# Mutating a nanobody against a ubiquitin-like domain

The target is a ubiquitin-like domain-containing protein from Sclerotiniaceae.

Target sequence: MRSSSRGPETPTPASRESKPEPGTGNDIGANSDKPKTIPIKVVDQQGTEITFKIKRNKPLQKIIDAYCSHKEIRDQKMVRFTFDGDRVQTNDTADSLEMDEEGRIDVFFEQQGGGLDN

Starting nanobody, numbered sequentially: QVQLVETGGGLVQAGGSLRLSCAASGSTISNYAMGWFRQAPGKEREFVATIISSGGSTYYADSVKGRFTISRDNGKNMVYLQMHSLKPEDTAIYYCAADDDNHVMIGDDDYYWGQGTQVTVSS

This is the structural model for those sequences.
């Protein structure tokens, strides 16, 4: 009689759930004045990559700070971050550097101002 | 499709501590990058912390480094933000976010978002 009355039935009333997107009331304005995010790959000399997502109008220094904190680099003068061979400066953004759909920043570890190779 | 619900917000005095929780459902989070963002009134939603998938590497905004700790428990499908030494400028709605690209989430994007939980730090 009650062979099928178990409640392991898959609840499919998805119509009752909230919207699939986060930020419920703002879906339509996504492409108005909102700066787009861009993936930026930070690559060290050994080819190790960490990819960050950041808004194109935010300072890339935020990536540098997060990278250095993660790598436990306490003195940022011990590293150099470059885009297209030029050092990324404090107020540079993906937009100010005119990055395309994605960015690449190379990181080089400075070993004390060049006295290392001895 | 993952759904996220934050809890643990509230009113706390400056110098105090809070722990936020983010419960995920609909998918396991073991393959997701998970993050916390916050939005103060009149400001853009800003990055607080990211923990990438397996291995658990963590990344923090400078403003919270040393005070906040993100962690995850994949077995419970939970993400946490432990906050210490809270300041009035930490007052915001805190959002949990998930991204299946496993990138460090510095910028606001079309992530899977929770509804947010209010944290108010009084002086």
């Amino acid at each position: 009689m009650r062979s099928s009355s178990r409640g392991p039935e898959t609840p499919t009333p998805a119509s009752r759930e909230s919207k699939p997107e986060p930020g419920t009331g703002n879906d339509i304005g996504a492409n108005s004045d909102k700066p787009k995010t861009i993936p930026i790959k930070v690559v060290d000399q050994q080819g190790t990559e960490i990819t960050f997502k950041i808004k194109r109008n935010k300072p890339l220094q935020k990536i540098i700070d997060a990278y250095c904190s993660h790598k436990e680099i306490r003195d940022q003068k011990m590293v150099r971050f470059t885009f297209d061979g030029d050092r990324v400066q404090t107020n540079d953004t993906a937009d100010s550097l005119e990055m395309d759909e994605e960015g690449r920043i190379d990181v080089f570890f400075e070993q004390q101002g060049g006295g290392l190779d001895n | 499709q993952v759904q996220l619900v934050e809890t643990g917000g509230g009113l706390v005095q400056a110098g105090g501590s809070l722990r936020l929780s983010c419960a995920a459902s609909g998918s396991t989070i073991s393959n997701y990058a998970m993050g916390w963002f916050r939005q103060a009134p009149g400001k853009e939603r800003e990055f607080v912390a990211t923990i990438i998938s397996s291995g658990g590497s963590t990344y923090y905004a400078d403003s919270v480094k040393g005070r906040f700790t993100i962690s995850r428990d994949n077995g419970k499908n939970m993400v946490y933000l432990q906050m210490h030494s809270l300041k009035p400028e930490d007052t915001a709605i805190y959002y949990c976010a998930a991204d299946d690209d496993n990138h460090v989430m510095i910028g606001d994007d079309d992530y899977y978002w929770g509804q947010g939980t209010q944290v108010t730090v009084s002086s």

Every structure and every verdict on binding here comes from computation, not experiment.

## Around target Thr37 and Lys53

Q: The starting nanobody is the first template, the best design so far. What happens on mutating its histidine 103 to arginine and aspartate 109 to proline?

A: The modelled interface deteriorates sharply, leaving no reliable binding geometry. In the template, His103 rests against target Thr51 and Lys53, and Asp109 hydrogen-bonds to target Thr37. Arginine may repel the lysine, or proline may constrain the CDR3 loop. The template stays.

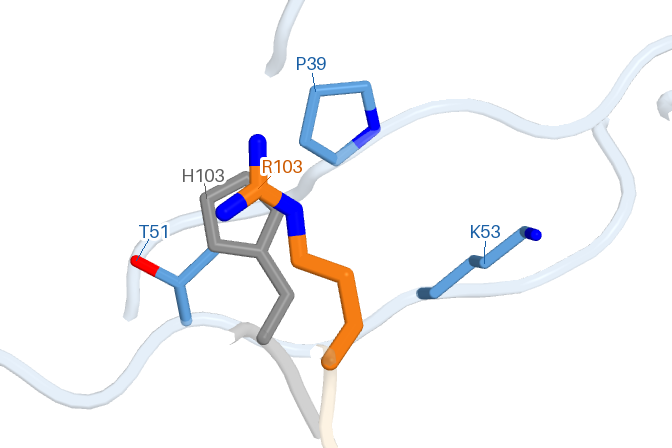
Histidine 103 to arginine near target Pro39, Thr51 and Lys53, with the old side chain gray, the new orange and target residues blue. Here and below, any dashes link polar atoms that lie close in one sampled model; some don't hold up in repeat predictions, and the text doesn't count them.

Q: What about aspartate 109 to glycine alone?

A: The modelled interface improves, and this mutant becomes the template. The hydrogen bond to target Thr37 goes, but binder Ile106 gains contact with target Ile63. Glycine's flexibility may help the loop settle against that hydrophobic residue.

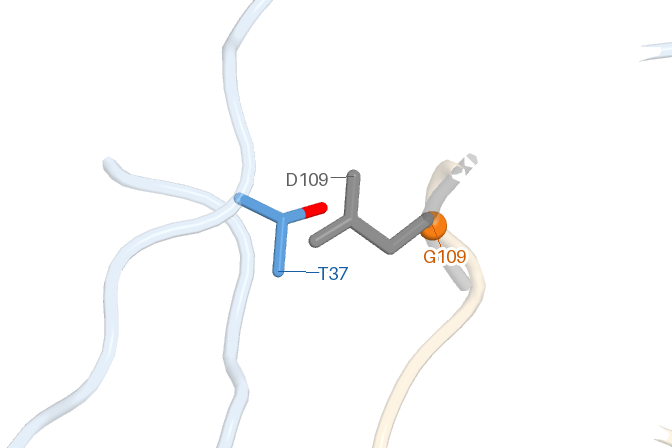
Aspartate 109 to glycine near target Thr37, with the old binder overlaid on the new pose.

Q: How does a mutant fare with serine 57 to lysine and aspartate 99 to asparagine?

A: The modelled interface deteriorates greatly, and the template is kept. No dependable pose emerges. Asparagine lacks the charge for Asp99's salt bridge to target Lys53, while lysine puts a long, positive side chain where Ser57 grazes target His70. Either could be responsible.

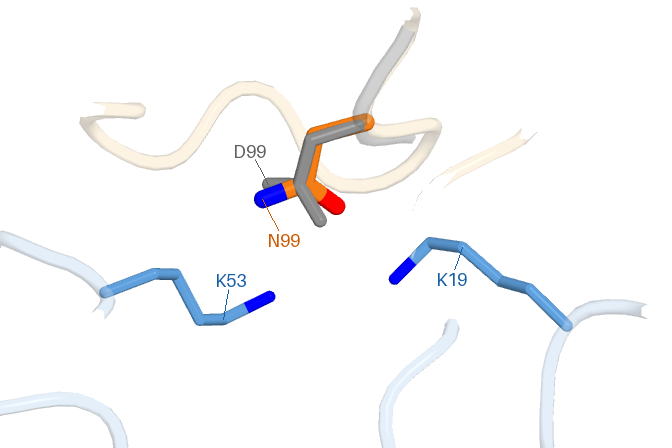
Aspartate 99 to asparagine near target Lys19 and Lys53, with the mutant overlaid on the earlier pose.

Q: What follows from aspartate 101 to glycine?

A: The modelled interface deteriorates, so Asp101 stays. It also forms a salt bridge with target Lys53, whereas glycine makes no lasting contact. This single mutation suggests that the charge pairing matters.

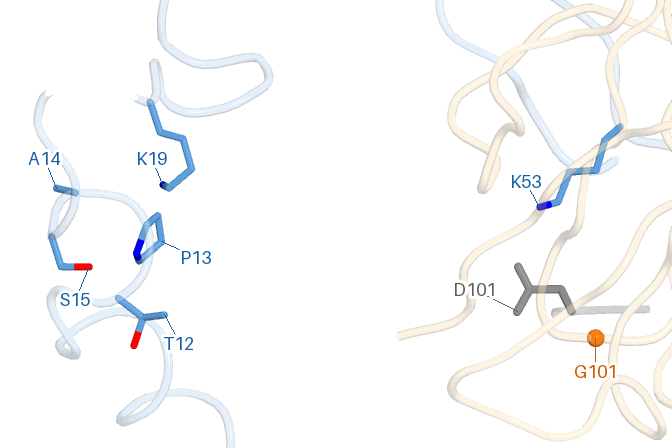
Aspartate 101 to glycine, with target Lys53, Lys19 and Thr12 to Ser15.

## CDR2 and CDR3

Q: What is the effect of glycine 56 to serine with aspartate 100 to glycine?

A: Together they improve the modelled interface and give a new template. The binder shifts its pose, but neither position touches the target consistently before or after, so the contacts do not explain the gain.

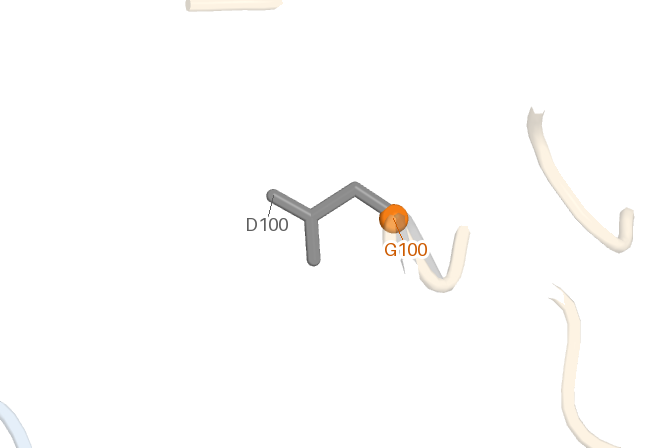
Aspartate 100 to glycine, with the old binder overlaid on the new pose and no target residue close enough to draw.

Q: Suppose we mutate histidine 103 to threonine and valine 104 to proline?

A: A large deterioration of the modelled interface rules this mutant out. Its placement on the target is uncertain. Binder Val104 normally lies against target Phe52 and forms backbone hydrogen bonds with target Thr51 and Lys53, as paired strands do. Proline has no backbone NH to donate and could break that pairing, though losing the neighbouring histidine ring may also matter.

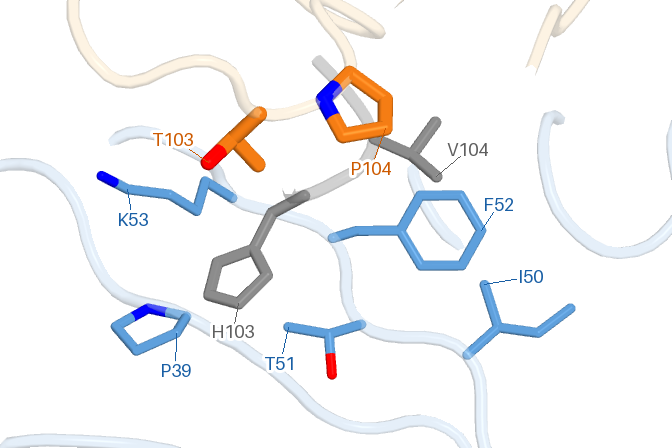
Histidine 103 to threonine and valine 104 to proline, beside target Pro39 and Ile50 to Lys53.

Q: And tyrosine 59 to arginine with aspartate 110 to serine?

A: The modelled interface deteriorates severely, and the template stands. No convincing complex is predicted. The mutations remove both an aromatic ring lying against target Ile50 and His70 and the charge that pairs Asp110 with target Lys34, so their effects cannot be separated.

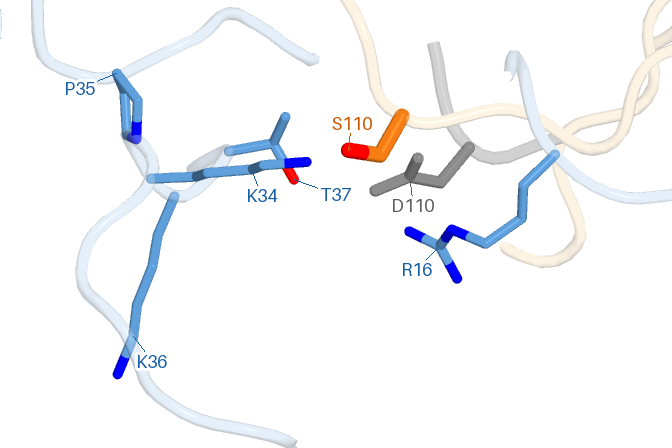
Aspartate 110 to serine near target Arg16 and Lys34 to Thr37.

## Target Lys53 to Lys62, and His70

Q: What comes of threonine 28 to serine and glycine 107 to aspartate?

A: The modelled interface improves, and both mutations enter the template. Gly107 only brushes target Lys53. Asp107 nestles against target Ile54 and Lys55, hydrogen-bonds to the Lys55 backbone and forms a salt bridge with target Lys62. Binder Ile106 also gains a backbone hydrogen bond to Lys62. An acid suits these positive surroundings, and binder position 28 makes no steady contact, but the mutations are not tested separately.

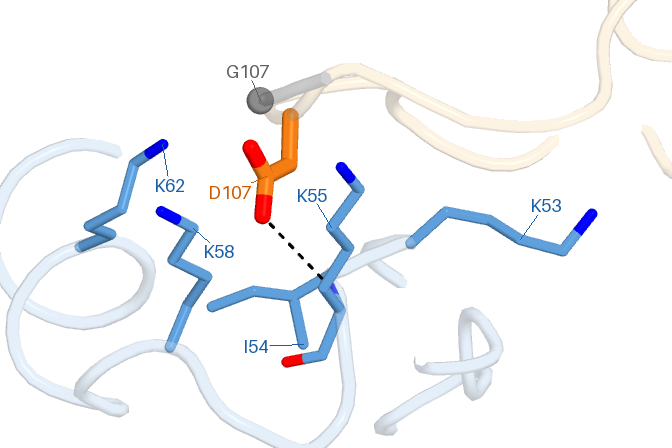
Glycine 107 to aspartate among target Lys53, Ile54, Lys55, Lys58 and Lys62.

Q: What do serine 57 to threonine and aspartate 99 to glutamate do?

A: They make the modelled interface deteriorate, and neither is kept. Binder Thr57 sits more fully against target His70, and binder Tyr59 reaches target Ala66. Glu99 retains the salt bridge to target Lys53, but binder Asp101 loses its own. The longer acid may disturb how the two share that lysine.

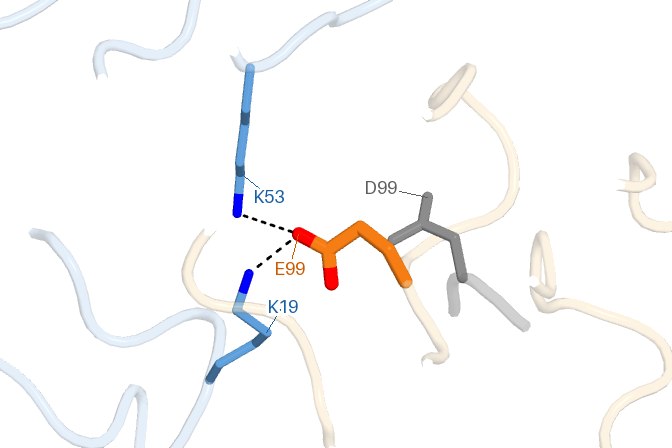
Aspartate 99 to glutamate near target Lys19 and Lys53.

Q: What if we mutate aspartate 107 to glycine and tyrosine 111 to phenylalanine?

A: The modelled interface deteriorates heavily, leaving the template unchanged. Phe111 touches target Lys53 as tyrosine does. Gly107 makes a backbone hydrogen bond with Lys53 but gives up the aspartate's contacts, and binder Ile106 loses its hydrogen bond to target Lys62 and its contact with target Ile63. This points toward position 107, without clearing the phenylalanine.

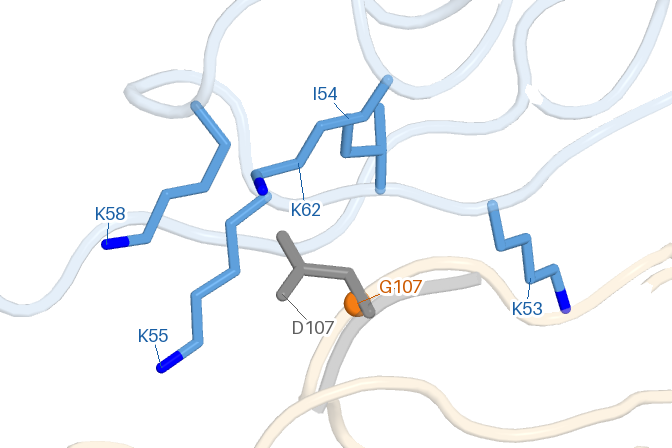
Aspartate 107 to glycine beside target Lys53 to Lys55, Lys58 and Lys62.

Q: How about serine 57 to leucine with aspartate 107 to glutamate?

A: Here the modelled interface deteriorates markedly, and the mutant is discarded. Glu107 preserves the aspartate's interactions and reaches target Lys58, while Leu57 meets target Ile50 and His70. But the pose moves. Binder Glu44 loses its salt bridge to Lys58, binder Thr58 loses its backbone hydrogen bond to His70, and binder Tyr59 trades Ile50 for target Ala66 and Ser69. The larger side chains may gain local contact at the expense of the overall fit.

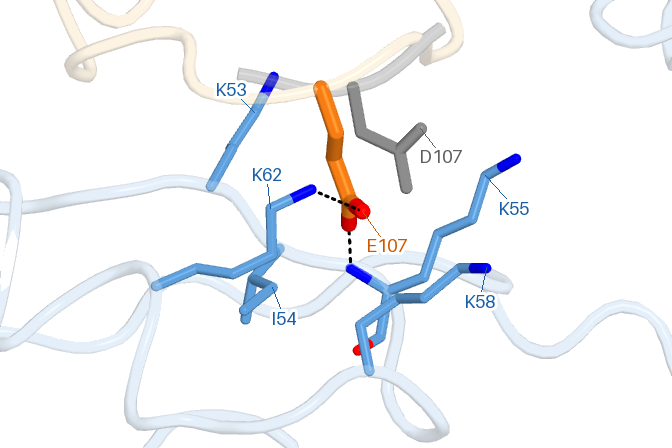
Aspartate 107 to glutamate near target Lys53 to Lys55, Lys58 and Lys62, with the old binder overlaid on the new pose.

## CDR3 along the target strand

Q: What results from aspartate 99 to histidine and aspartate 108 to glycine?

A: The modelled interface deteriorates steeply, so both aspartates remain. His99 touches target Lys53 without a salt bridge. Position 108 only skims target Thr37 and Lys55 either way, yet hydrogen bonds vanish between binder Ile106 and target Lys62, and between binder Asp107 and the Lys55 backbone. Lost charge or altered loop shape could explain this.

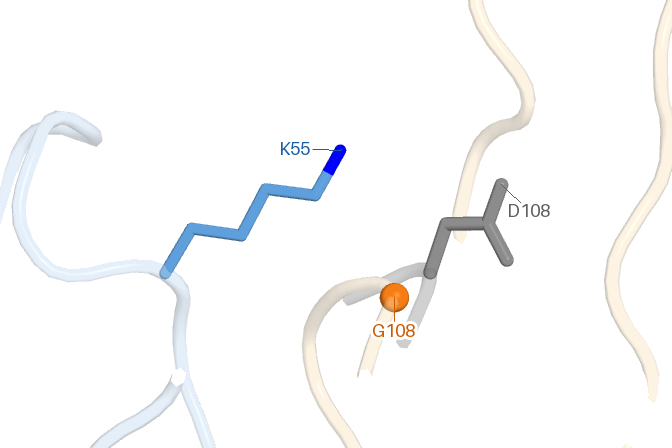
Aspartate 108 to glycine near target Lys55.

Q: What happens with valine 104 to isoleucine and aspartate 107 to glycine?

A: The deterioration of the modelled interface is large, and the template holds. Ile104 keeps valine's backbone pairing and its contact with target Phe52. However, the pose shifts, Asp107's interactions disappear, and binder Ile106 loses its hydrogen bond to target Lys62. Both mutants that restore Gly107 fare poorly, which supports a role for the aspartate.

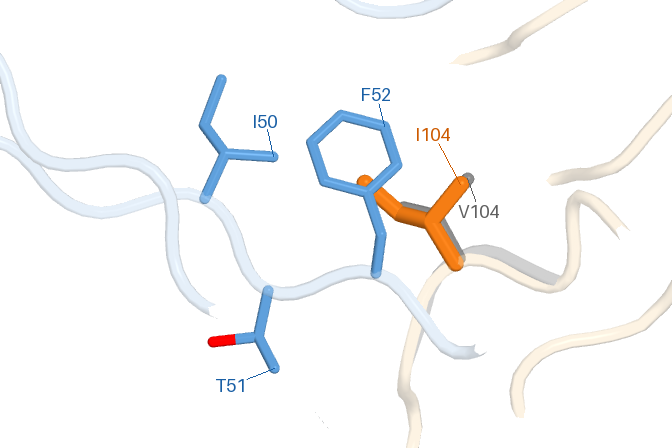
Valine 104 to isoleucine beside target Ile50, Thr51 and Phe52, with the old binder overlaid on the new pose.

Q: What does methionine 105 to tryptophan do?

A: On its own, it makes the modelled interface deteriorate drastically, and Met105 stays. No trustworthy pose is found. Methionine has only glancing contact with target Lys53, but it lies between binder Val104 and Ile106, where a bulky, rigid ring might obstruct their backbone pairing with the target.

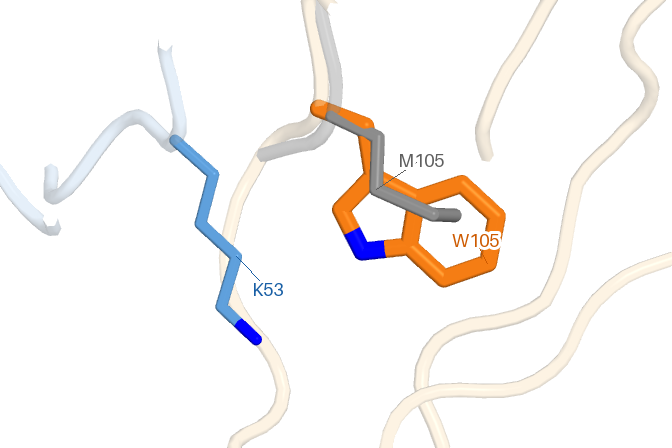
Methionine 105 to tryptophan near target Lys53.

Q: And aspartate 108 to serine?

A: The modelled interface deteriorates, and the template is retained. Ser108 gains a hydrogen bond to target Lys55, binder Asp99 lies more closely against target Lys53, and the pose shifts. The added contacts do not explain the decline, but negative charge near the target's lysines may help even without a salt bridge.

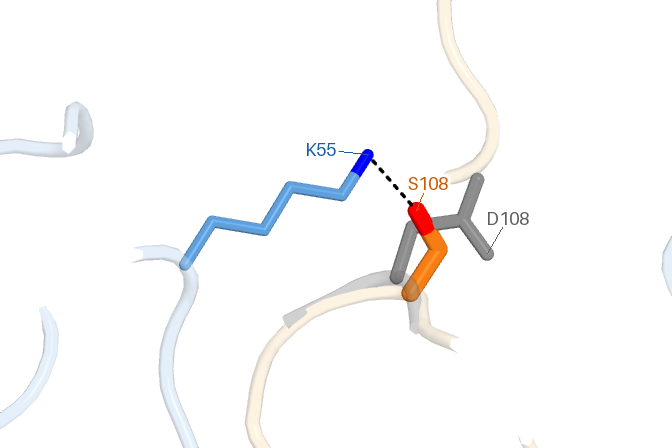
Aspartate 108 to serine near target Lys55, with the old binder overlaid on the new pose.

## The whole interface

The best design carries threonine 28 to serine, glycine 56 to serine, aspartate 100 to glycine, glycine 107 to aspartate and aspartate 109 to glycine. Its modelled interface is confidently predicted and improves greatly on the starting one.

Final sequence: QVQLVETGGGLVQAGGSLRLSCAASGSSISNYAMGWFRQAPGKEREFVATIISSGSSTYYADSVKGRFTISRDNGKNMVYLQMHSLKPEDTAIYYCAADGDNHVMIDDGDYYWGQGTQVTVSS

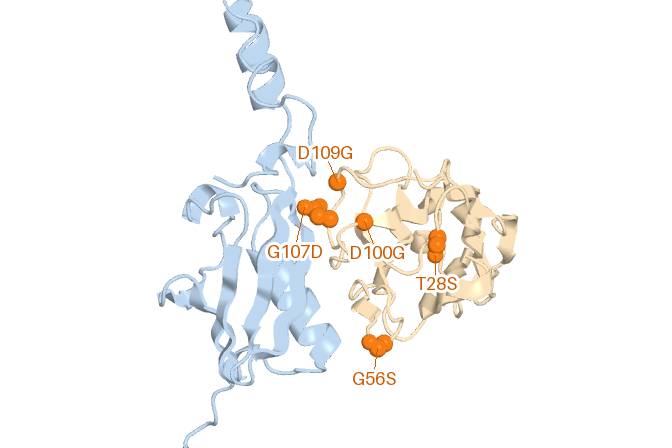
The final complex, with the target pale blue, the binder pale orange and side chains that differ from the start as orange spheres.

The predictions favor a CDR3 that pairs its backbone with the target's Thr51 to Lys53 strand. Binder Val104 and Ile106 supply that pairing and hydrophobic contact with target Phe52, and Ile106 also reaches target Ile63. Short acids suit the surrounding lysines: binder Asp99 and Asp101 engage target Lys53, and binder Asp107 engages target Lys62 and the Lys55 backbone. The binder's His103 and Tyr111 rings also lie against Lys53. Its position 108 does best as aspartate, and 109 as glycine.

Outside CDR3, binder Tyr59 covers target Ile50, Phe52 and His70. Binder Thr58 hydrogen-bonds to that histidine, binder Lys65 to target Ser69, and binder Glu44 pairs with target Lys58.

In the binder, the predictions argue against tryptophan at 105 and against removing the acids at 101 or 108. Less certainly, because these mutations come in pairs, they disfavor replacing Asp99 or Asp107 even with glutamate, enlarging Ser57, placing proline at 104 or 109, and adding positive charge toward this lysine-rich surface.